Biochemist: The target is the immunity protein Imm1 from Allokutzneria: MVVELNAYYDFEHGKEPARVTSEEQLAAILEEVRRTRKAALVELLPADNPAAATLDVGFCEDRGVVWYSGPDHESCYSHNPDANATGEAKPVLYYYMTSDTEYPASAEIPAADVITAAREYMRTGGRRPTAIAWYEAD

The starting minibinder is: RFSTYTYTFRVIPLSNGGSMLEFTARRTYIDPDTGRRQTERLFRLHRLVPASASEAEAAVIREDFLAEVANELALARRRQ

Folding the sequences together gives this model.
């Protein structure tokens, strides 16, 4: 059984988030944000237990980023396994509402993989997705 | 009407030797209509400290980040 999520990507969502009741609805919301926004982040939380885990997803054209934090994995960043770690030149910028924020350039992965990760997060009830690679602590 | 504000600051090492600075602000309150605890994310910021940064450069990045956090806190509180 898929848990329901609250999604935050507009100012009014601070008071009343977008409720997501299916993976299909989730994918549709994310595609709409991807199509209509530039480098926007969407924050997702389980509706029934918002303190359990958080997934942030962002899209810029055909690429995106994922951030996860939950009880077993704190502050995890997506990682493109084909990127070389040396010489990280500049961060990439994503926006949560009006706030810009930075991600490592090598955190960007294909947008389809971001959506796959978000669907897995919903399907598992808020666990860290396994469909993508993550930075490991040194 | 009482709100609790929670602020979290973290430094996350990356495998390439750089790190990410993170700051999260949340507000928790009791919804007067339902009596349930509600948690609202006010904002979250990330900043890259590149592996190539000297200690002096990293210090500037940290100072600039904290100034940005202070600005975001002020903006978020005005919306409440």
């Amino acid at each position: 059984m898929v848990v329901e999520l609250n999604a935050y990507y507009d100012f009014e969502h601070g008071k009343e988030p977008a409720r997501v009741t299916s993976e299909e609805q989730l994918a549709a919301i994310l595609e709409e944000v991807r199509r209509t926004r530039k480098a926007a982040l969407v924050e997702l939380l389980p509706a029934d237990n918002p303190a359990a885990a958080t997934l942030d997803v962002g899209f810029c054209e055909d690429r995106g980023v994922v951030w996860y934090s939950g009880p077993d994995h704190e502050s995890c960043y997506s990682h493109n396994p084909d990127a070389n770690a040396t010489g990280e030149a500049k961060p990439v910028l994503y926006y949560y509402m009006t706030s810009d924020t930075e991600y490592p350039a090598s955190a960007e992965i294909p947008a389809a993989d971001v959506i796959t990760a978000a669907r897995e997060y919903m399907r598992t009830g808020g666990r860290r997705p396994t469909a993508i690679a993550w930075y490991e602590a040194d | 009407r009482f709100s609790t504000y929670t602020y979290t600051f973290r430094v996350i090492p990356l495998s390439n030797g750089g790190s990410m600075l993170e700051f999260t602000a949340r507000r928790t309150y009791i919804d007067p209509d339902t009596g349930r605890r509600q948690t609202e994310r006010l904002f979250r910021l990330h900043r890259l400290v590149p592996a190539s940064a000297s200690e002096a450069e990293a210090a500037v990045i940290r100072e600039d980040f904290l100034a940005e956090v202070a600005n975001e806190l002020a903006l978020a509180r005005r919306r409440q």

Structural biologist: All structures here are modeled, so every effect on binding is a prediction, not a measurement.

Biochemist: What does R44K do in the binder's third strand?

Structural biologist: R44 forms salt bridges with target E43 and D56 and rests against W67. The mutant ranks far higher and becomes the parent sequence. Lysine keeps those contacts, adding target Y96 and a backbone hydrogen bond to T101. Its slimmer tip may fit this acidic site better.

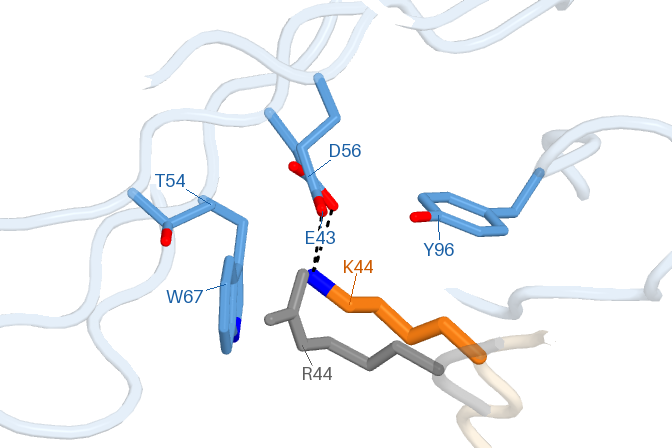
R44K near target E43, D56, W67 and Y96, with the old side chain gray, the new orange and target residues blue. The close-ups each come from a single predicted structure, whose polar contacts are dashed; only those that persist from model to model count as bonds in the text.

Biochemist: And N16Y/R79V?

Structural biologist: Binder loop residue N16 grazes target E88 and Y135, while R79, on the helix, meets target F11. The pair ranks lower. Tyrosine reaches target H79 and valine loses F11, but either swap could be responsible.

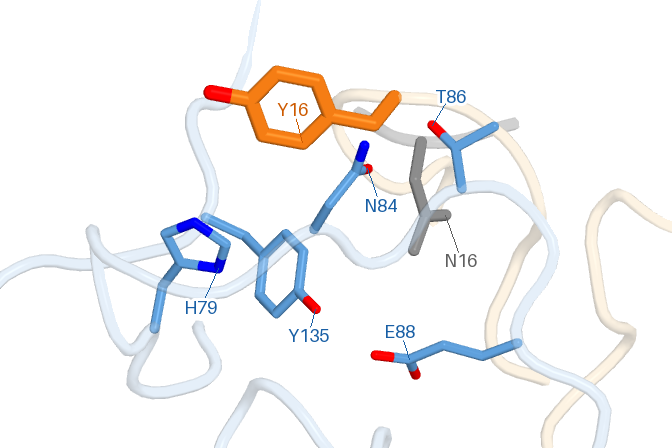
N16Y near target H79, E88 and Y135.

Biochemist: What about H46Y in the third strand?

Structural biologist: H46 nestles among target W67, Y77, T101 and Y103, hydrogen-bonding to Y77 and the E102 backbone. Tyrosine is predicted to be very harmful. No reliable pose emerges; perhaps the larger rigid ring cannot fit.

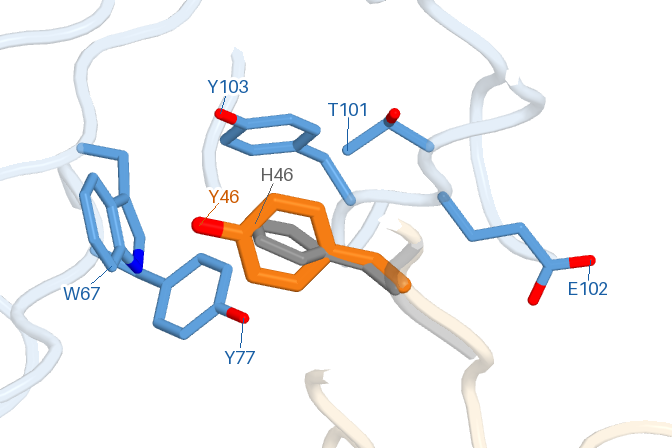
H46Y overlaid on the parent pose, with target W67, Y77 and Y103.

Biochemist: How does N16A fare?

Structural biologist: N16 only skims target E88 and Y135. Alanine is predicted to be harmless, though it isn't kept. It too hardly reaches the target, suggesting asparagine contributes little here.

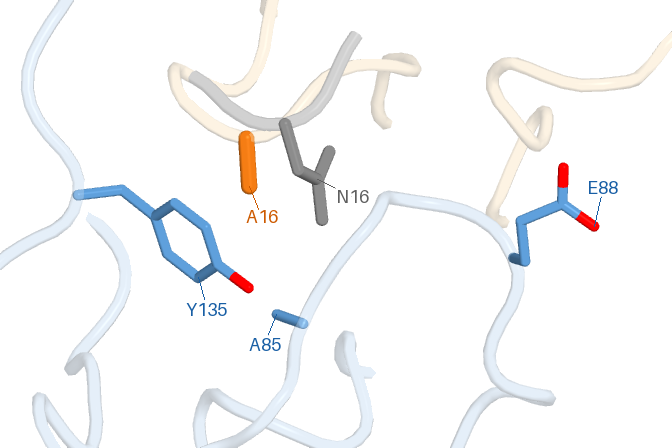
N16A near target A85, E88 and Y135.

Biochemist: What happens with H46E?

Structural biologist: This replaces the histidine lying against target W67, Y77 and Y103. The mutant scores far below the parent sequence and has no dependable pose. A negative charge probably suits this aromatic pocket poorly.

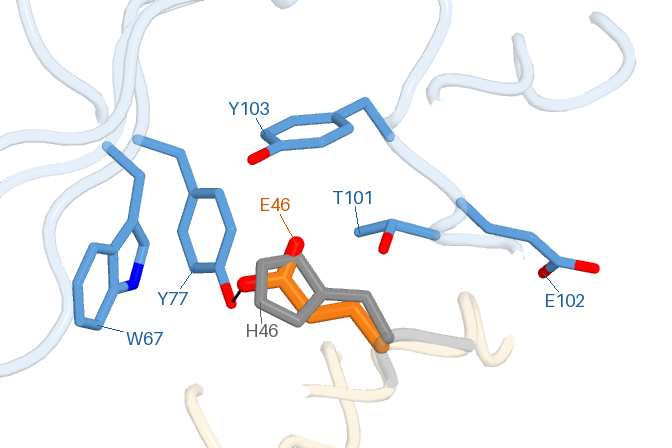
H46E beside target W67, Y77 and Y103.

Biochemist: And H46R?

Structural biologist: The same histidine goes, with its hydrogen bond to target Y77. This mutant ranks higher and is the new parent sequence. Arginine lies against target W67, T101 and Y103, pairs backbones with D100 and E102, and forms a salt bridge with D56. Its length likely lets it fill the pocket and reach the acid.

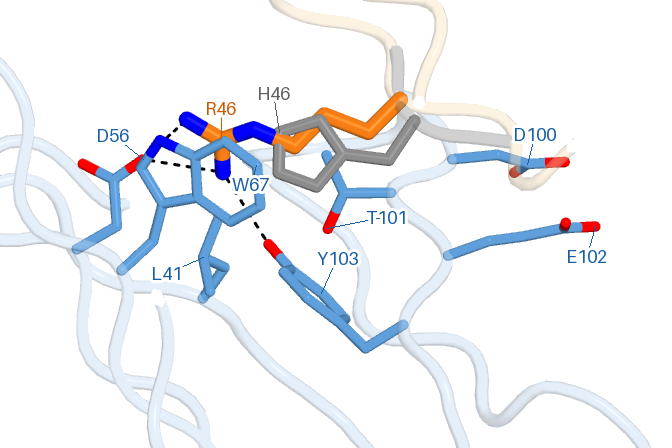
H46R among target D56, W67, T101 and Y103.

Biochemist: What about P13R in the first strand?

Structural biologist: P13 now touches target D138, with a hydrogen bond between their backbones. The swap is predicted to diminish binding sharply, leaving no trustworthy pose. Proline may help shape this stretch of the binder.

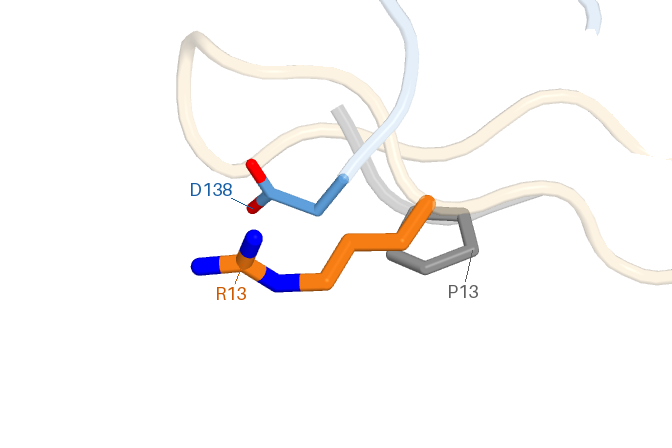
P13R overlaid on the parent pose, with target D138.

Biochemist: How does R10W/R79A compare?

Structural biologist: Binder R10 hydrogen-bonds to target S69 and S75, and R79 leans on target F11. The mutant is a poorer predicted binder. Neither replacement holds a steady contact, so either loss could matter.

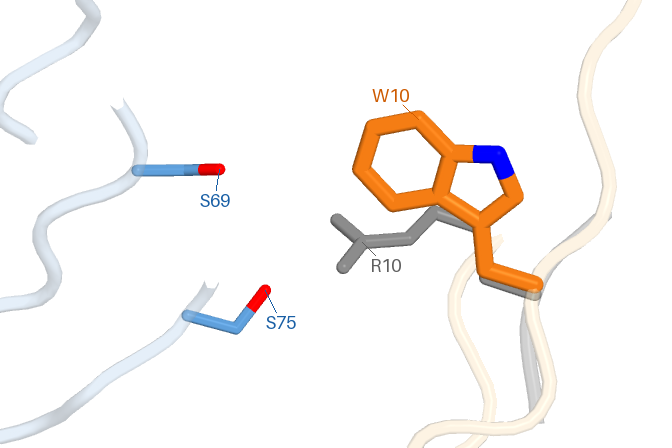
R10W near target S69 and S75.

Biochemist: And K44Y?

Structural biologist: K44 bridges target E43 and D56 and touches Y96. Tyrosine ranks far lower. It contacts target L41 and Y96 and hydrogen-bonds to D56, which apparently cannot replace the salt bridges.

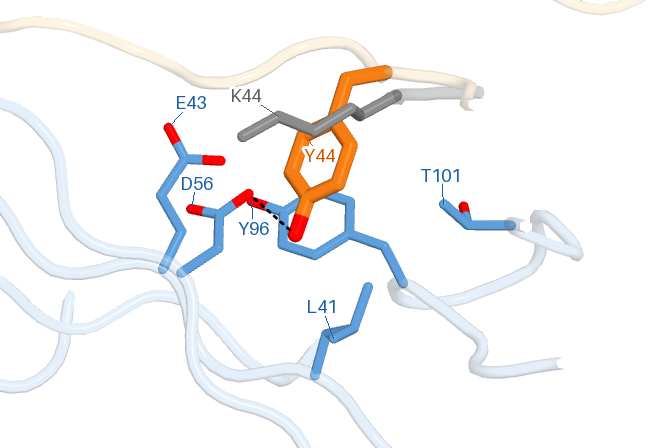
K44Y among target L41, E43, D56 and Y96.

Biochemist: What does R46L do?

Structural biologist: R46 spans the target's aromatic pocket to D56. Leucine scores below it. It still fits against target Y77, T101 and Y103, so the missing salt bridge is a likely cause.

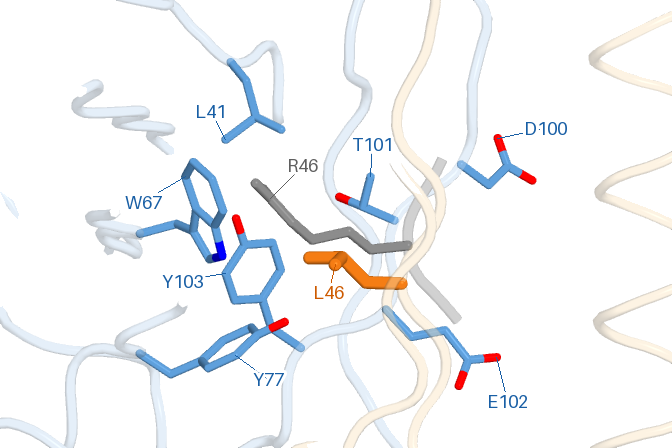
R46L beside target Y77, T101 and Y103.

Biochemist: And R46K?

Structural biologist: Arginine engages target D56, W67, T101 and Y103, plus the D100 and E102 backbone. Lysine is a much poorer predicted binder. In a shifted pose it meets target E43, D56 and Y96, losing the pocket and backbone pairing. Charge alone seems insufficient.

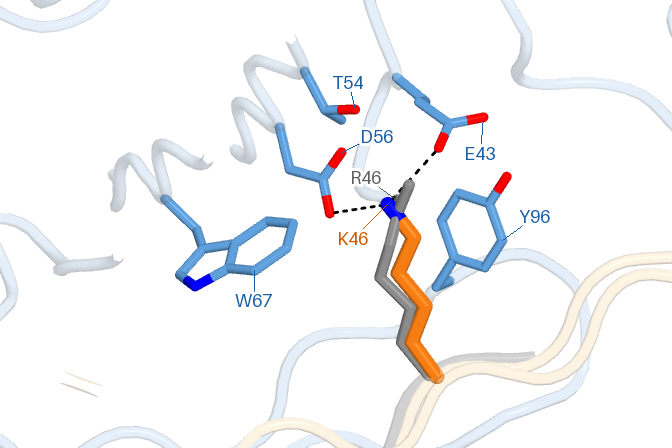
R46K with the parent binder overlaid on the new pose, near target E43, D56 and Y96.

Biochemist: What about R41V, earlier in that strand?

Structural biologist: Binder R41 contacts target Y8 and L45, forms a salt bridge with E43 and pairs backbones with G14. Valine is predicted to be very harmful, with no convincing pose. It presumably lacks the necessary reach and charge.

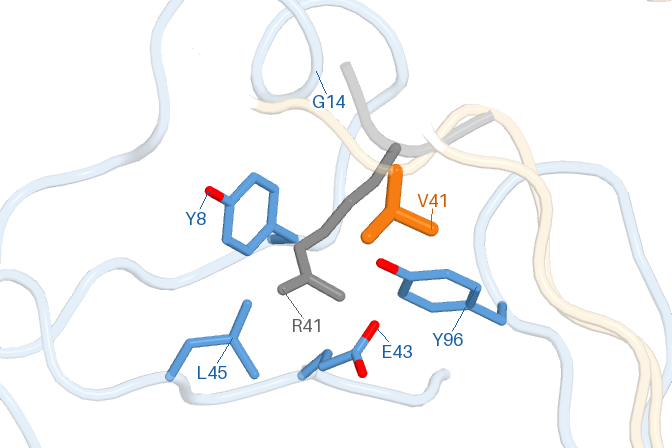
R41V near target Y8, G14, E43 and L45.

Biochemist: And next door, L42G?

Structural biologist: L42 just brushes target M97. The mutant ranks lower. Glycine brushes it too, while binder E72 loses its hydrogen bond to target S99. The contacts explain little, but glycine may loosen the strand.

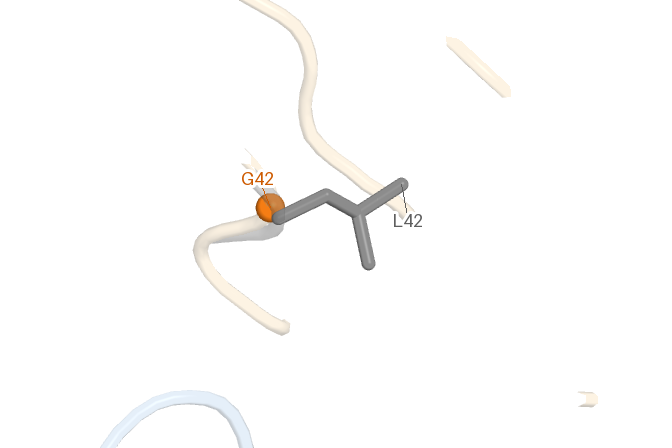
L42G, with no target residue close enough to draw.

Biochemist: How does E22F fare in the second strand?

Structural biologist: E22 has only a glancing contact with target W67 here, though in the starting design it hydrogen-bonds to W67, S75 and Y77. Phenylalanine scores far below the parent sequence, without a reliable pose. A bulky ring may crowd these polar groups.

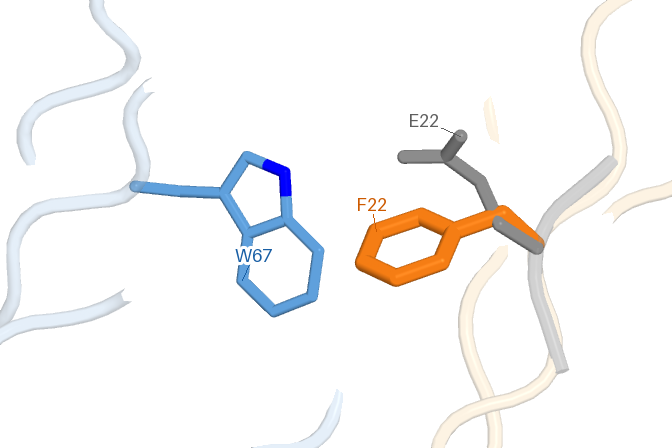
E22F overlaid on the parent pose, with target W67.

Biochemist: What about L45K?

Structural biologist: Binder L45, in the third strand, rests on target S99 and D100. The mutant ranks about level and isn't kept. Lysine and binder R47 gain salt bridges to D100, perhaps offset by lost packing and by binder E72 sitting near that acid.

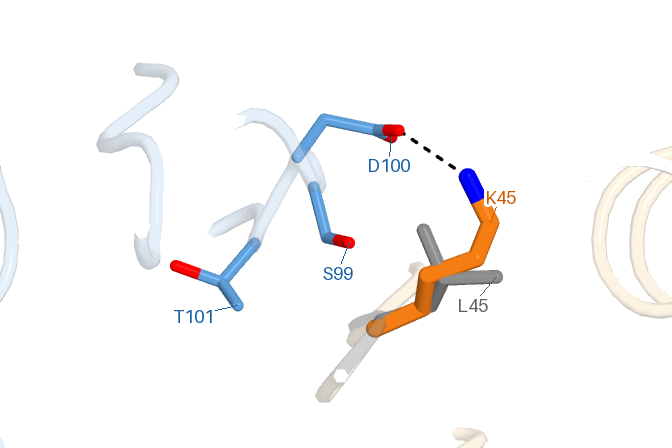
L45K beside target S99, D100 and T101.

Biochemist: And R47I?

Structural biologist: R47 lies along target E102 and forms a salt bridge with it. Isoleucine is predicted to diminish binding greatly. It still touches E102, which suggests the charge pairing is what counts.

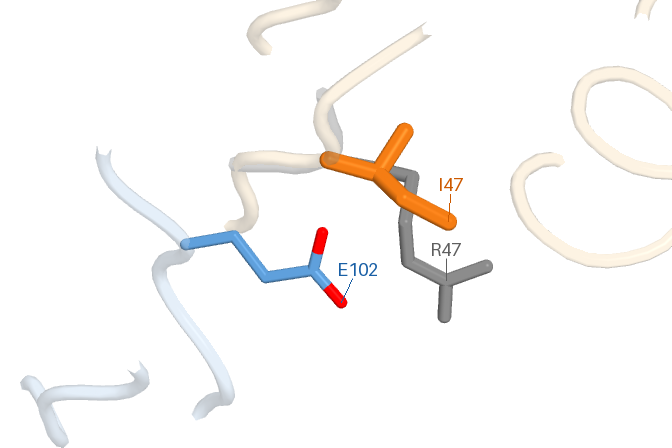
R47I beside target E102.

Biochemist: What does L14E do?

Structural biologist: L14, in the binder's first strand, sits against target Y77. Glutamate ranks far lower, and its placement is uncertain. This hydrophobic patch probably tolerates a carboxylate poorly.

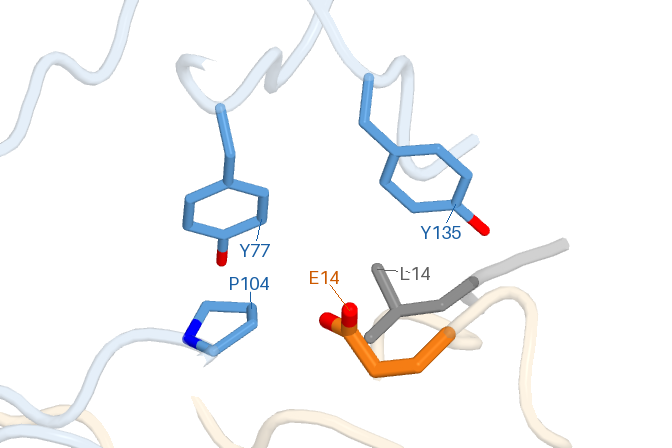
L14E near target Y77, P104 and Y135.

Biochemist: How about T6N/I12A in the same strand?

Structural biologist: T6 has no lasting target contact, while I12 presses on target W67 and S75. The pair is predicted to boost binding and becomes the parent sequence. N6 makes no steady contact, and A12 only grazes S75. Binder E22 gains hydrogen bonds to target W67 and S75, and binder M20 meets target Y77, although P13 lets go of target D138. Alanine may make room for this, but neither swap is tested alone.

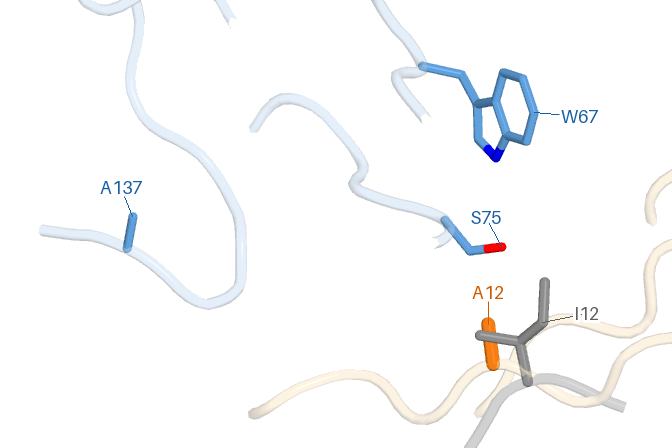
I12A near target W67, S75 and A137.

Biochemist: And K44M/R46K?

Structural biologist: K44 pairs with target E43 and D56, and R46 reaches D56 from the aromatic pocket. The mutant scores far below the parent sequence. Methionine keeps target Y96 and lysine occupies the pocket, but neither forms a salt bridge, which probably explains the drop.

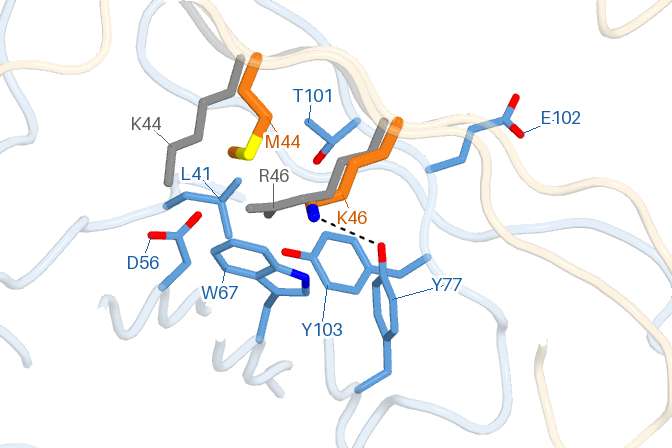
K44M/R46K among target D56, W67, Y77 and Y103.

Biochemist: Which design is best overall?

Structural biologist: The one carrying T6N/I12A/R44K/H46R, which ranks far higher than the start and has a confidently predicted interface: RFSTYNYTFRVAPLSNGGSMLEFTARRTYIDPDTGRRQTERLFKLRRLVPASASEAEAAVIREDFLAEVANELALARRRQ

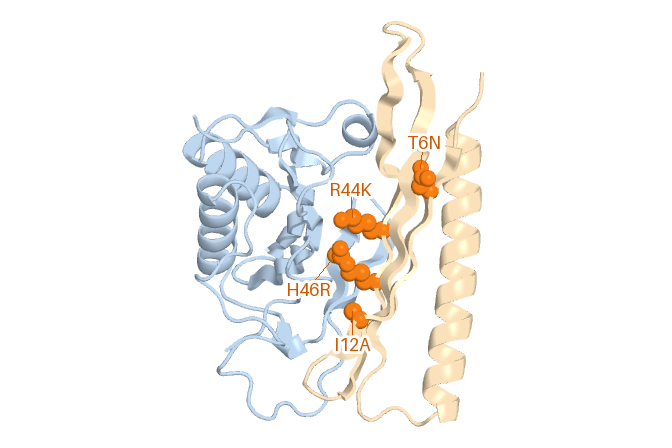
The final complex, with the target pale blue, the binder pale orange and side chains that differ from the start as orange spheres.

Biochemist: So what does this target want from a binder?

Structural biologist: The predictions favor a strand that pairs with the target backbone at D100 and E102 and offers positive charges to target E43, D56 and E102. On the binder, that means arginine at 41 and 47, lysine at 44 and arginine at 46, where it also fills the aromatic pocket. Lysine and arginine are not interchangeable at 44 or 46.

Alongside, they favor binder L14 and M20 against target Y77 and P104, and binder E22 hydrogen-bonding to target W67, S75 and Y77, possibly helped by a small residue at 12. They argue against neutral replacements for those positive charges, tyrosine or glutamate at 46, glutamate at 14, phenylalanine at 22, glycine at 42 and arginine in place of P13.